# Side-chain swaps in a minibinder against an Acidobacteriota DUF302 protein

The target was a DUF302 domain-containing protein from Acidobacteriota.

Target sequence: MRMAVGCLAAVLVLAGFGWGQEADQSQPPQEQKPPTLNPQPGPSLGGGPRTATTNDARKLLRIRTLYVQRMDNSLSDRLLENLAKMGRIRIVTAAKGADAVMRGSCLESRRLKRVHSEVFIADRNGASVWQDDLYRPYNPPALQKAVEDTALLVVQHLTDSIRTAEGQ

Starting binder sequence: HSRALRRRYHRERRRYERERRALRRIERRLAARYRRADAGEDDDDEEAEDELEDEAERQFYRKYRVKRRFKRVAAEYNQ

Predicted structure:
Amino acid sequence: MRMAVGCLAAVLVLAGFGWGQEADQSQPPQEQKPPTLNPQPGPSLGGGPRTATTNDARKLLRIRTLYVQRMDNSLSDRLLENLAKMGRIRIVTAAKGADAVMRGSCLESRRLKRVHSEVFIADRNGASVWQDDLYRPYNPPALQKAVEDTALLVVQHLTDSIRTAEGQ
Amino acid sequence: HSRALRRRYHRERRRYERERRALRRIERRLAARYRRADAGEDDDDEEAEDELEDEAERQFYRKYRVKRRFKRVAAEYNQ
Repeated sequence: MRMAVGCLAAVLVLAGFGWGQEADQSQPPQEQKPPTLNPQPGPSLGGGPRTATTNDARKLLRIRTLYVQRMDNSLSDRLLENLAKMGRIRIVTAAKGADAVMRGSCLESRRLKRVHSEVFIADRNGASVWQDDLYRPYNPPALQKAVEDTALLVVQHLTDSIRTAEGQ
Repeated sequence: HSRALRRRYHRERRRYERERRALRRIERRLAARYRRADAGEDDDDEEAEDELEDEAERQFYRKYRVKRRFKRVAAEYNQ
């Protein structure tokens, strides 16, 4: 049945193909077979902040305490584990009084075999300070490794963002 | 920053935020369907799930296109 709606899959094809390399370029889709959902090389795990964005470098440097809101698929638990290793930011148990709040989402697409995560840091006033928006491959329904990898990457990207801000 | 560039920056930022939220809403609907299927509830509505997956892909492409436009404007704005 789904193949009969192949015109809708044209958007699917481009989105799946473009996630790794073509994130920053517009490319109108043609009607084509959907790209294979079999494993392709995942996004680069290099230290660059391609998925992360610092909205306010000065505020980022001033964050000493952080409250982490609960997130889907245990992403917040994995983030807490990695954040504890940073040593720069103290994790607190209540949002009240924290310098900043980390919130986000972690959602799967089983057909595309991808986990899509968005992570945000906002100051006390709710103003966005830093964010990350990334995808990780996985073999459905087994999410655990992809969520663990996501948390590792997010905290690595945050660490890199802080180091970049310090050099400014 | 010129006043026109600042207005364009915030317009494009808001457009990107809207598309990001739209994709997340679709993905939450998919998550709900996955939970029902995993719980052994009637999961034979594959056509509805496939249409939702197609919608997610279309929204991802739209989000990505808008993100690229915003990043170009943001680069000018931050010079």

All structures and binding effects described here were predicted by computation, not measured.

## 1. Binder Asp50Gln + Asp54Gln

The modelled interface deteriorated sharply relative to the parent (the best design so far, here the starting binder). On helix 2, Asp54 had formed a salt bridge with target loop residue Arg111, which Asp50 grazed. Neither glutamine held a steady contact, suggesting that this arginine favored a negatively charged partner.

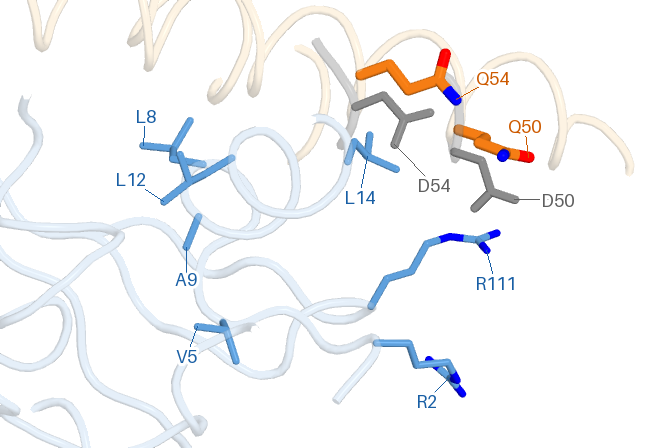
Asp50Gln + Asp54Gln near target Arg111, with old side chains in gray, new ones in orange and target residues in blue. Dashes in these pictures mark polar contacts in a single prediction; only those that persist from model to model count as bonds in the text.

## 2. Binder Tyr61Arg + Lys63Met + Arg68Asn

These helix 2 swaps were predicted to be severely damaging. Tyr61 had packed against target Leu14, Lys63 had bonded to target His116 and Asp133, and Arg68 had brushed target Glu22. Methionine cannot replace lysine's salt bridge to aspartate, a possible cause, but the variant had no reliable pose to inspect.

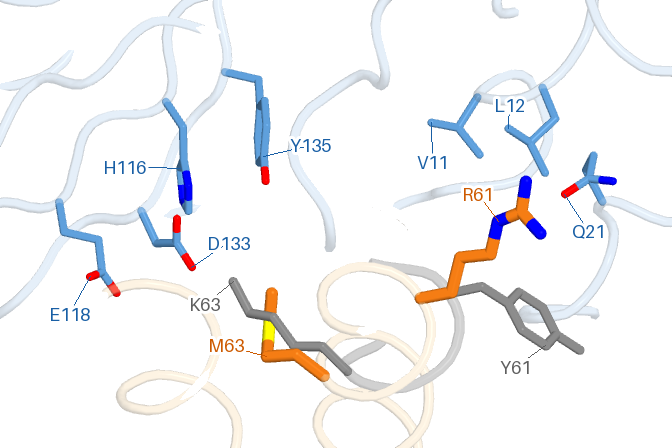
Tyr61Arg + Lys63Met with target His116, Glu118, Asp133 and Tyr135.

## 3. Binder Tyr61Arg + Lys67Arg + Arg68Asp

The modelled interface deteriorated, and the parent was retained. On helix 2, Arg61 lost the tyrosine's packing against target Leu14, while Arg67 and Asp68 only skimmed target Thr51 and Pro43, respectively. Arginine probably substituted poorly for the aromatic ring, although it was never tested alone.

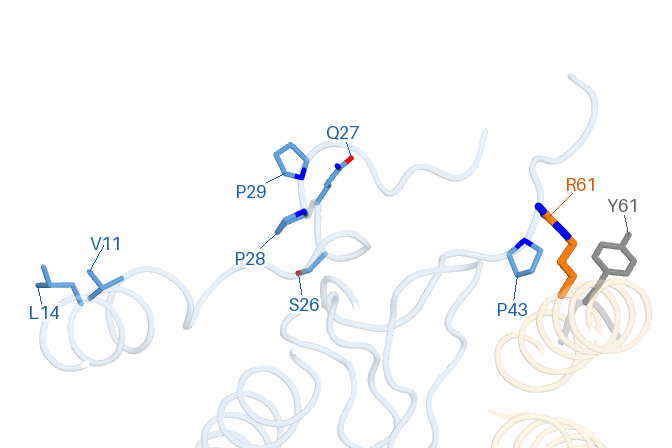
Tyr61Arg with target Val11, Leu14 and Pro43.

## 4. Binder Arg20Leu + Ala31Ile + Tyr34Arg

This helix 1 variant was predicted to be highly damaging and could not be placed reliably. Arg20 had paired with target Glu118 and lain against Phe120, while Tyr34 had packed on target Glu108 and Arg110 and hydrogen-bonded to the latter's backbone. Either loss could have mattered, as could added bulk at binder position 31, beside target Leu107.

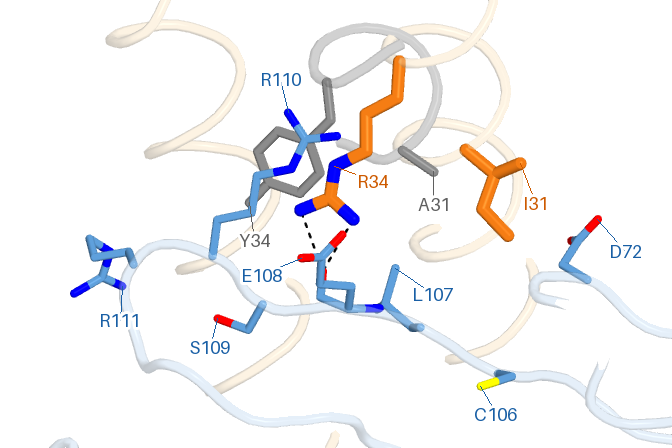
Ala31Ile + Tyr34Arg with target Leu107, Glu108 and Arg110.

## 5. Binder Glu27Asp + Asp54Tyr

A large deterioration of the modelled interface followed, leaving no dependable pose. Helix 1 Glu27 had packed against target strand residues Leu107 and His116, hydrogen-bonding to the histidine. The shorter aspartate may have fallen short of them, while tyrosine at binder position 54 removed the charge that paired with target Arg111.

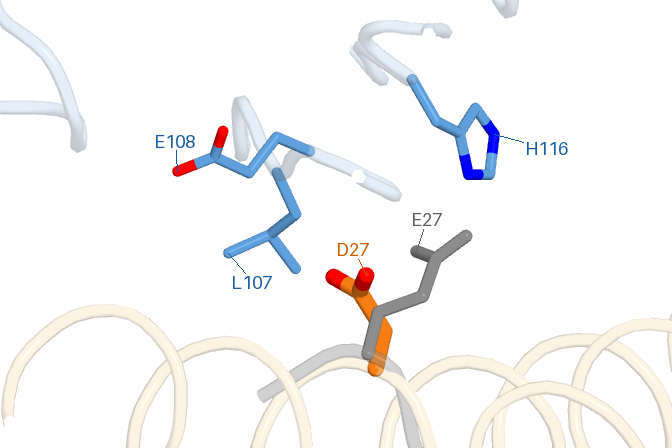
Glu27Asp, laid onto the parent's pose, with target Leu107, Glu108 and His116.

## 6. Binder Glu47Leu + Glu57Met

Together, these helix 2 swaps were predicted to be strongly damaging. Position 47 had no steady contact before or after, and Met57 packed against target Leu112 as the glutamate had. The pose shifted and binder Arg28 lost its salt bridge to target Asp72, but the contacts offered no clear explanation for so large an effect.

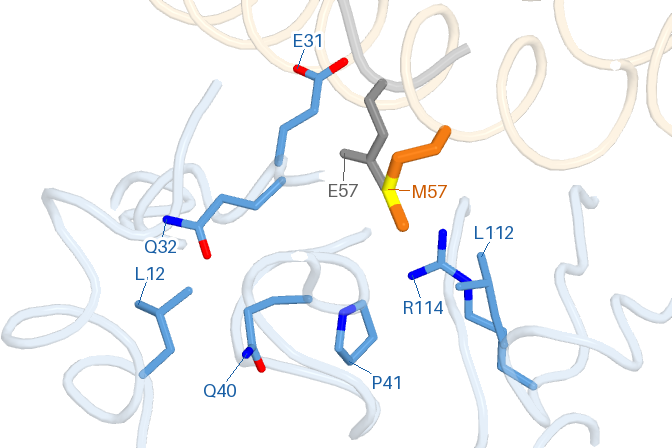
Glu57Met with target Leu112 and Arg114.

## 7. Binder Asp38Gln + Glu57Met

The modelled interface deteriorated greatly, and the binder's placement became uncertain. Helix 1 Asp38 had formed a salt bridge with target Arg110, and Glu57 had rested on target Leu112. Removing both acids plausibly weakened attraction to this arginine-rich loop.

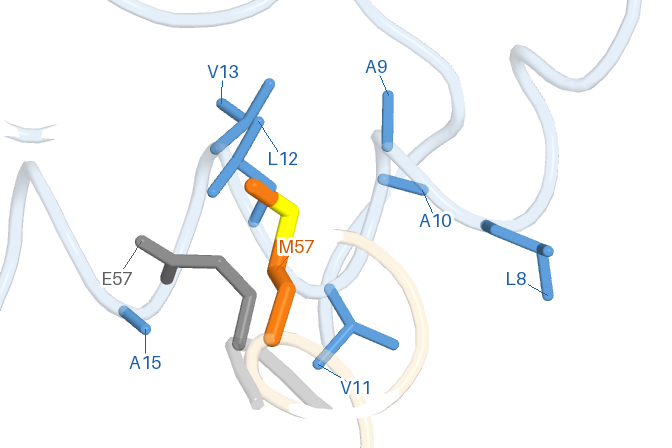
Glu57Met, laid onto the parent's pose, with target Leu8, Val11 and Leu12.

## 8. Binder Arg24Phe + Ala37Glu + Lys71Phe

This combination was predicted to be advantageous and became the parent. On helix 1, Phe24 exchanged the arginine's salt bridge to target Glu118 for packing against target Ser105 and Leu107, and Glu37 came within grazing distance of target Arg110. On helix 2, Phe71 covered target Arg50 through Thr53, where lysine had made no steady contact.

In the shifted pose, binder Lys67 and Asn78 gained hydrogen bonds to the backbones of target Asp133 and Thr54, respectively, while binder Arg28 left target Asp72. The new aromatic packing may have outweighed the lost salt bridges, although no swap was isolated.

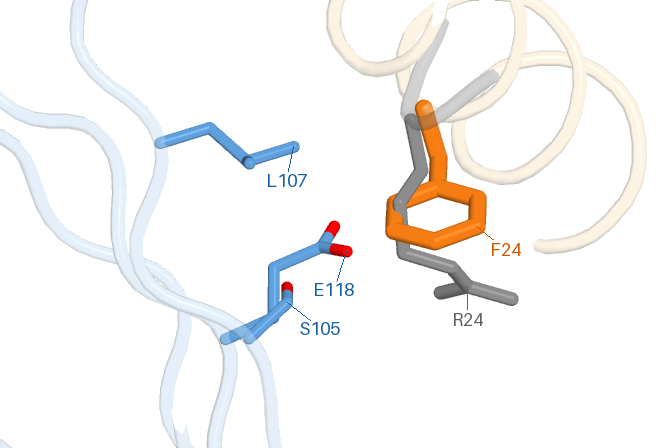
Arg24Phe with target Ser105, Leu107 and Glu118.

## 9. Binder Tyr9His + Phe60Leu

The modelled interface deteriorated relative to the new parent. On helix 1, His9 lacked the tyrosine's hydrogen bond to target Asn55, perhaps through shorter reach. Helix 2 Leu60 still packed against target Tyr135, but the pose moved, breaking the contacts of binder Lys67 with target Asp133 and a hydrogen bond from binder Asp50 to target Arg111.

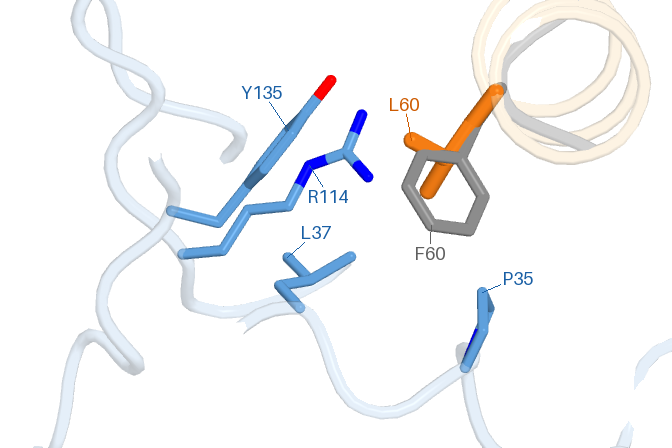
Phe60Leu near target Arg114 and Tyr135, with the parent laid onto the new pose.

## 10. Binder Arg13Gln + Glu27Leu

With these helix 1 swaps the modelled interface improved, and both were carried forward. Position 13 had no steady contact in either form. Leu27 kept the packing against target Leu107 and His116 without the glutamate's hydrogen bond, suggesting that nonpolar bulk suited this site. As the pose adjusted, binder Phe24 moved from target Leu107 onto His116 and Ser117, and binder Arg20 gained packing against target Asp133.

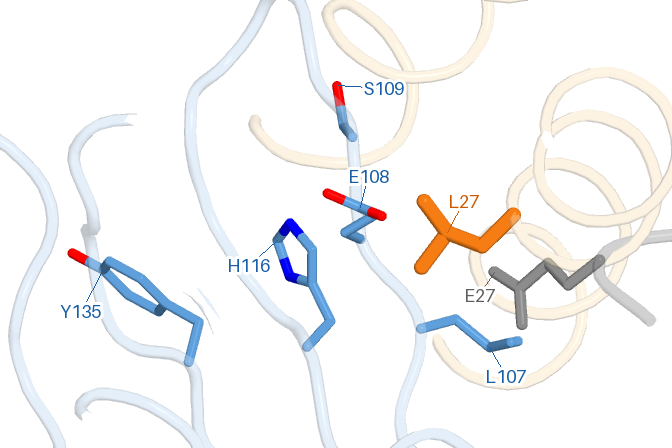
Glu27Leu with target Leu107 and His116.

## 11. Binder Tyr9Phe + Arg20Pro

The pair was predicted to be very damaging. Position 9 lacked steady contacts in both parent and variant. Pro20 still touched target Asp133 but lost the arginine's salt bridge to target Glu118 and packing against Phe120. Binder Tyr16 and Lys67 also lost their bonds to target Asp133, possibly because proline distorted helix 1.

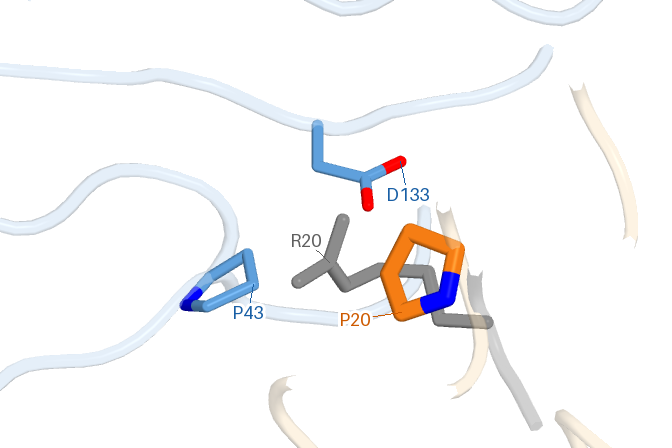
Arg20Pro near target Pro43 and Asp133, with the parent laid onto the new pose.

## 12. Binder Glu53Asp + Tyr64Phe + Phe71Ser

These helix 2 swaps made the modelled interface deteriorate substantially. Asp53 preserved the hydrogen bond to target Ser109 and packing against Arg111, and positions 64 and 71 had no steady contacts in this parent or the variant. Binder Lys67 lost its hydrogen bond to the target Asp133 backbone, but the size of the effect remained largely unexplained.

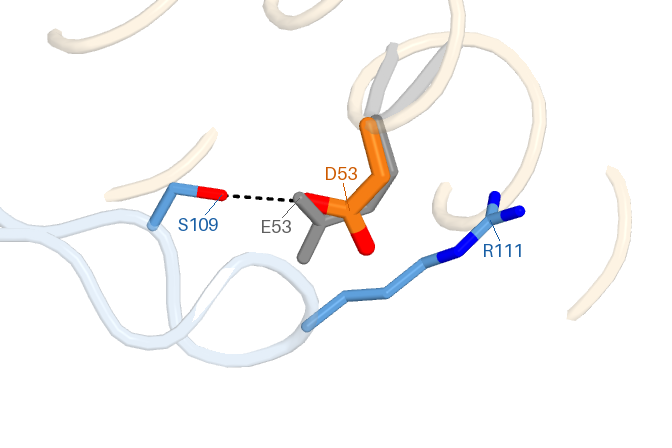
Glu53Asp near target Ser109 and Arg111, with the parent laid onto the new pose.

## 13. Binder Ala56Pro + Phe60Leu

The predicted effect was heavily damaging. Phe60 had spanned target Arg114, His116 and Tyr135, whereas the smaller leucine missed the arginine. Pro56, like the alanine, made no steady contact, but it may have bent helix 2, since nearby binder Glu53 lost its hydrogen bond to target Ser109.

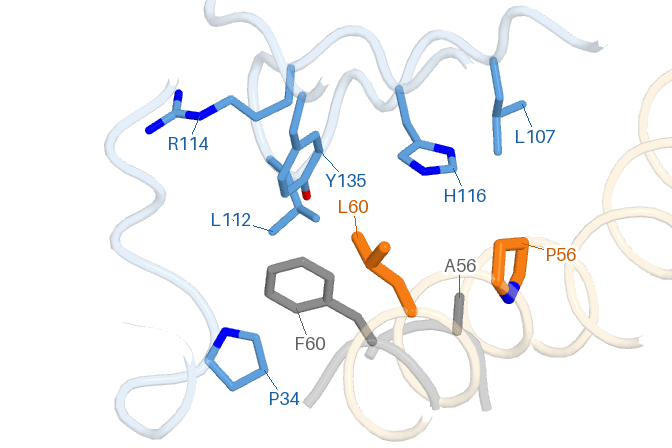
Ala56Pro + Phe60Leu with target Leu112, Arg114, His116 and Tyr135.

## 14. Binder Tyr34Met + Phe60Leu

The modelled interface deteriorated steeply. Met34 still packed against target Glu108 and Arg110 but had no hydroxyl to bond with the Arg110 backbone. Leu60 kept only target His116, losing Arg114 and Tyr135. Packing gained by binder Phe24 and Phe71 evidently did not compensate.

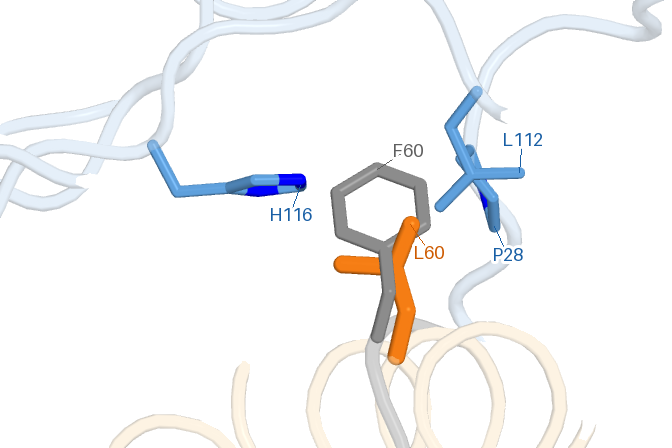
Phe60Leu near target Leu112 and His116, with the parent laid onto the new pose.

## 15. Binder Phe24Arg + Tyr34Phe + Tyr64Phe

This variant was predicted to be markedly damaging. Phe24 had covered target Ser105 and His116 through Glu118, whereas the restored arginine only brushed Ser105 and Leu107. Phe34 retained its packing but lost the hydrogen bond to the target Arg110 backbone. These helix 1 losses probably outweighed the new contact of helix 2 Phe64 with target Pro43.

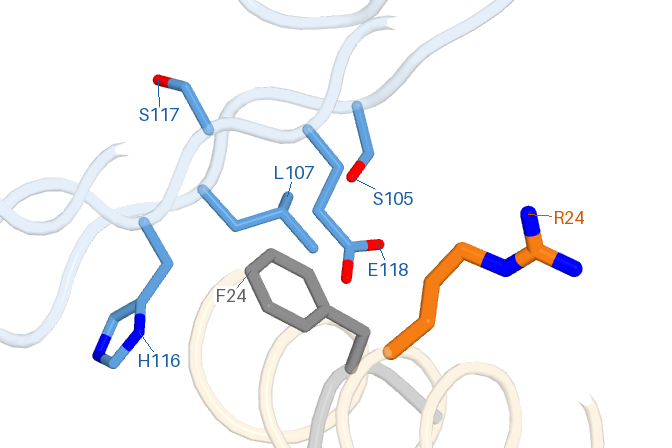
Phe24Arg with target Ser105, Leu107, His116, Ser117 and Glu118.

## 16. Binder Glu17Asp + Ala56Ile

The modelled interface improved, making this variant the parent. Neither original residue had held a steady contact. Helix 1 Asp17 merely grazed target Gln131, but helix 2 Ile56 packed against target Leu112, a hydrophobic pairing that was the likelier contributor. In the adjusted pose, binder Gln13, Leu30 and Asp50 gained contacts with target Asn55, Ser109 and Arg111, respectively.

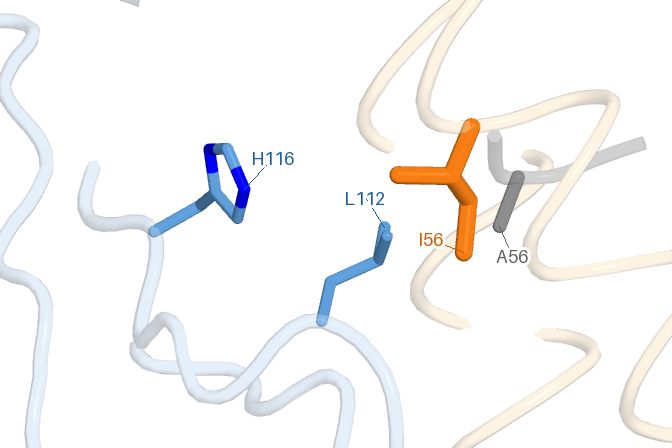
Ala56Ile with target Leu112 and His116.

## 17. Binder Arg28Lys + Ala31Phe

These helix 1 swaps were predicted to be severely damaging, and no credible pose emerged. Arg28 had lain against target Leu107 and formed a salt bridge with Glu118. Lysine kept the charge but may have lacked the reach, while phenylalanine may have crowded the spot where Ala31 just met target Leu107.

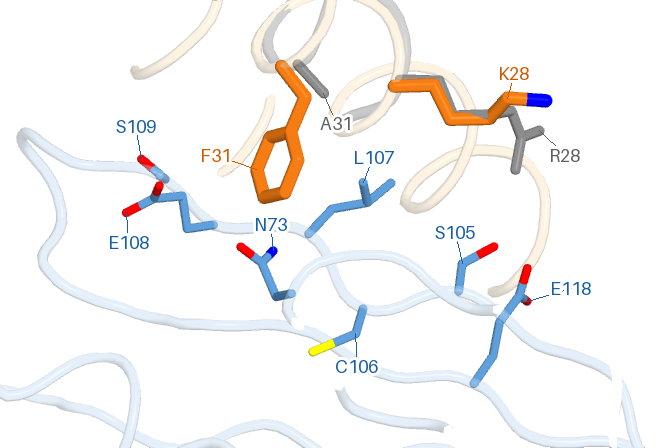
Arg28Lys + Ala31Phe, laid onto the parent's pose, with target Leu107 and Glu118.

## Final design

Variant 16 was the best overall, with a confidently modelled interface much improved over the start. It carried Arg13Gln + Glu17Asp + Arg24Phe + Glu27Leu + Ala37Glu + Ala56Ile + Lys71Phe.

Final binder sequence: HSRALRRRYHREQRRYDRERRALFRILRRLAARYRREDAGEDDDDEEAEDELEDEIERQFYRKYRVKRRFFRVAAEYNQ

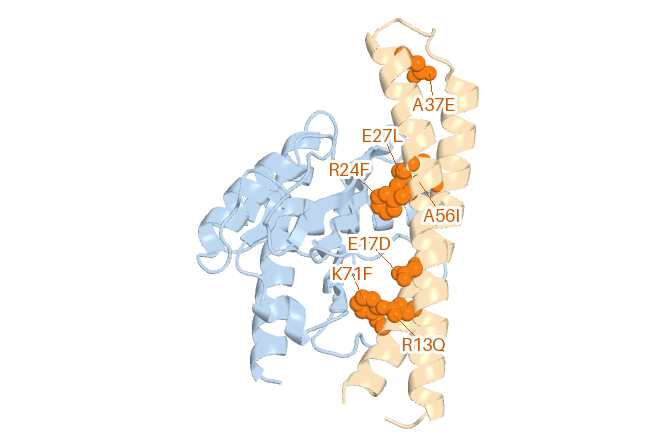
The final complex, with the target in pale blue, the binder in pale orange and side chains differing from the start as orange spheres.

## What the predictions favored

The predictions favored nonpolar packing across the target's strands, with binder Phe24 and Leu27 over target Ser105, Leu107 and His116, and binder Phe60 against target Arg114, His116 and Tyr135. Binder Ile56 extended this packing to target Leu112, and binder Phe70 and Phe71 covered target Arg50 through Thr53.

Complementary charges surrounded these contacts. Binder acids at 38, 50, 54 and 57 met target Arg110, Arg111 and Arg114. Binder Arg20 and Arg28 paired with target Glu118, and binder Lys63 and Lys67 with target Asp133. Binder Tyr34 supplied both a ring and a hydrogen bond to the target Arg110 backbone, while binder Glu53 bonded to target Ser109 and the adjoining loop.

Disfavored binder variants neutralized the acids at 38, 54 or 57, removed the aromatic ring at 24, 60 or 61, replaced Tyr34, enlarged Ala31 or put proline into a helix. Because swaps were always combined, each single-position preference remained an inference.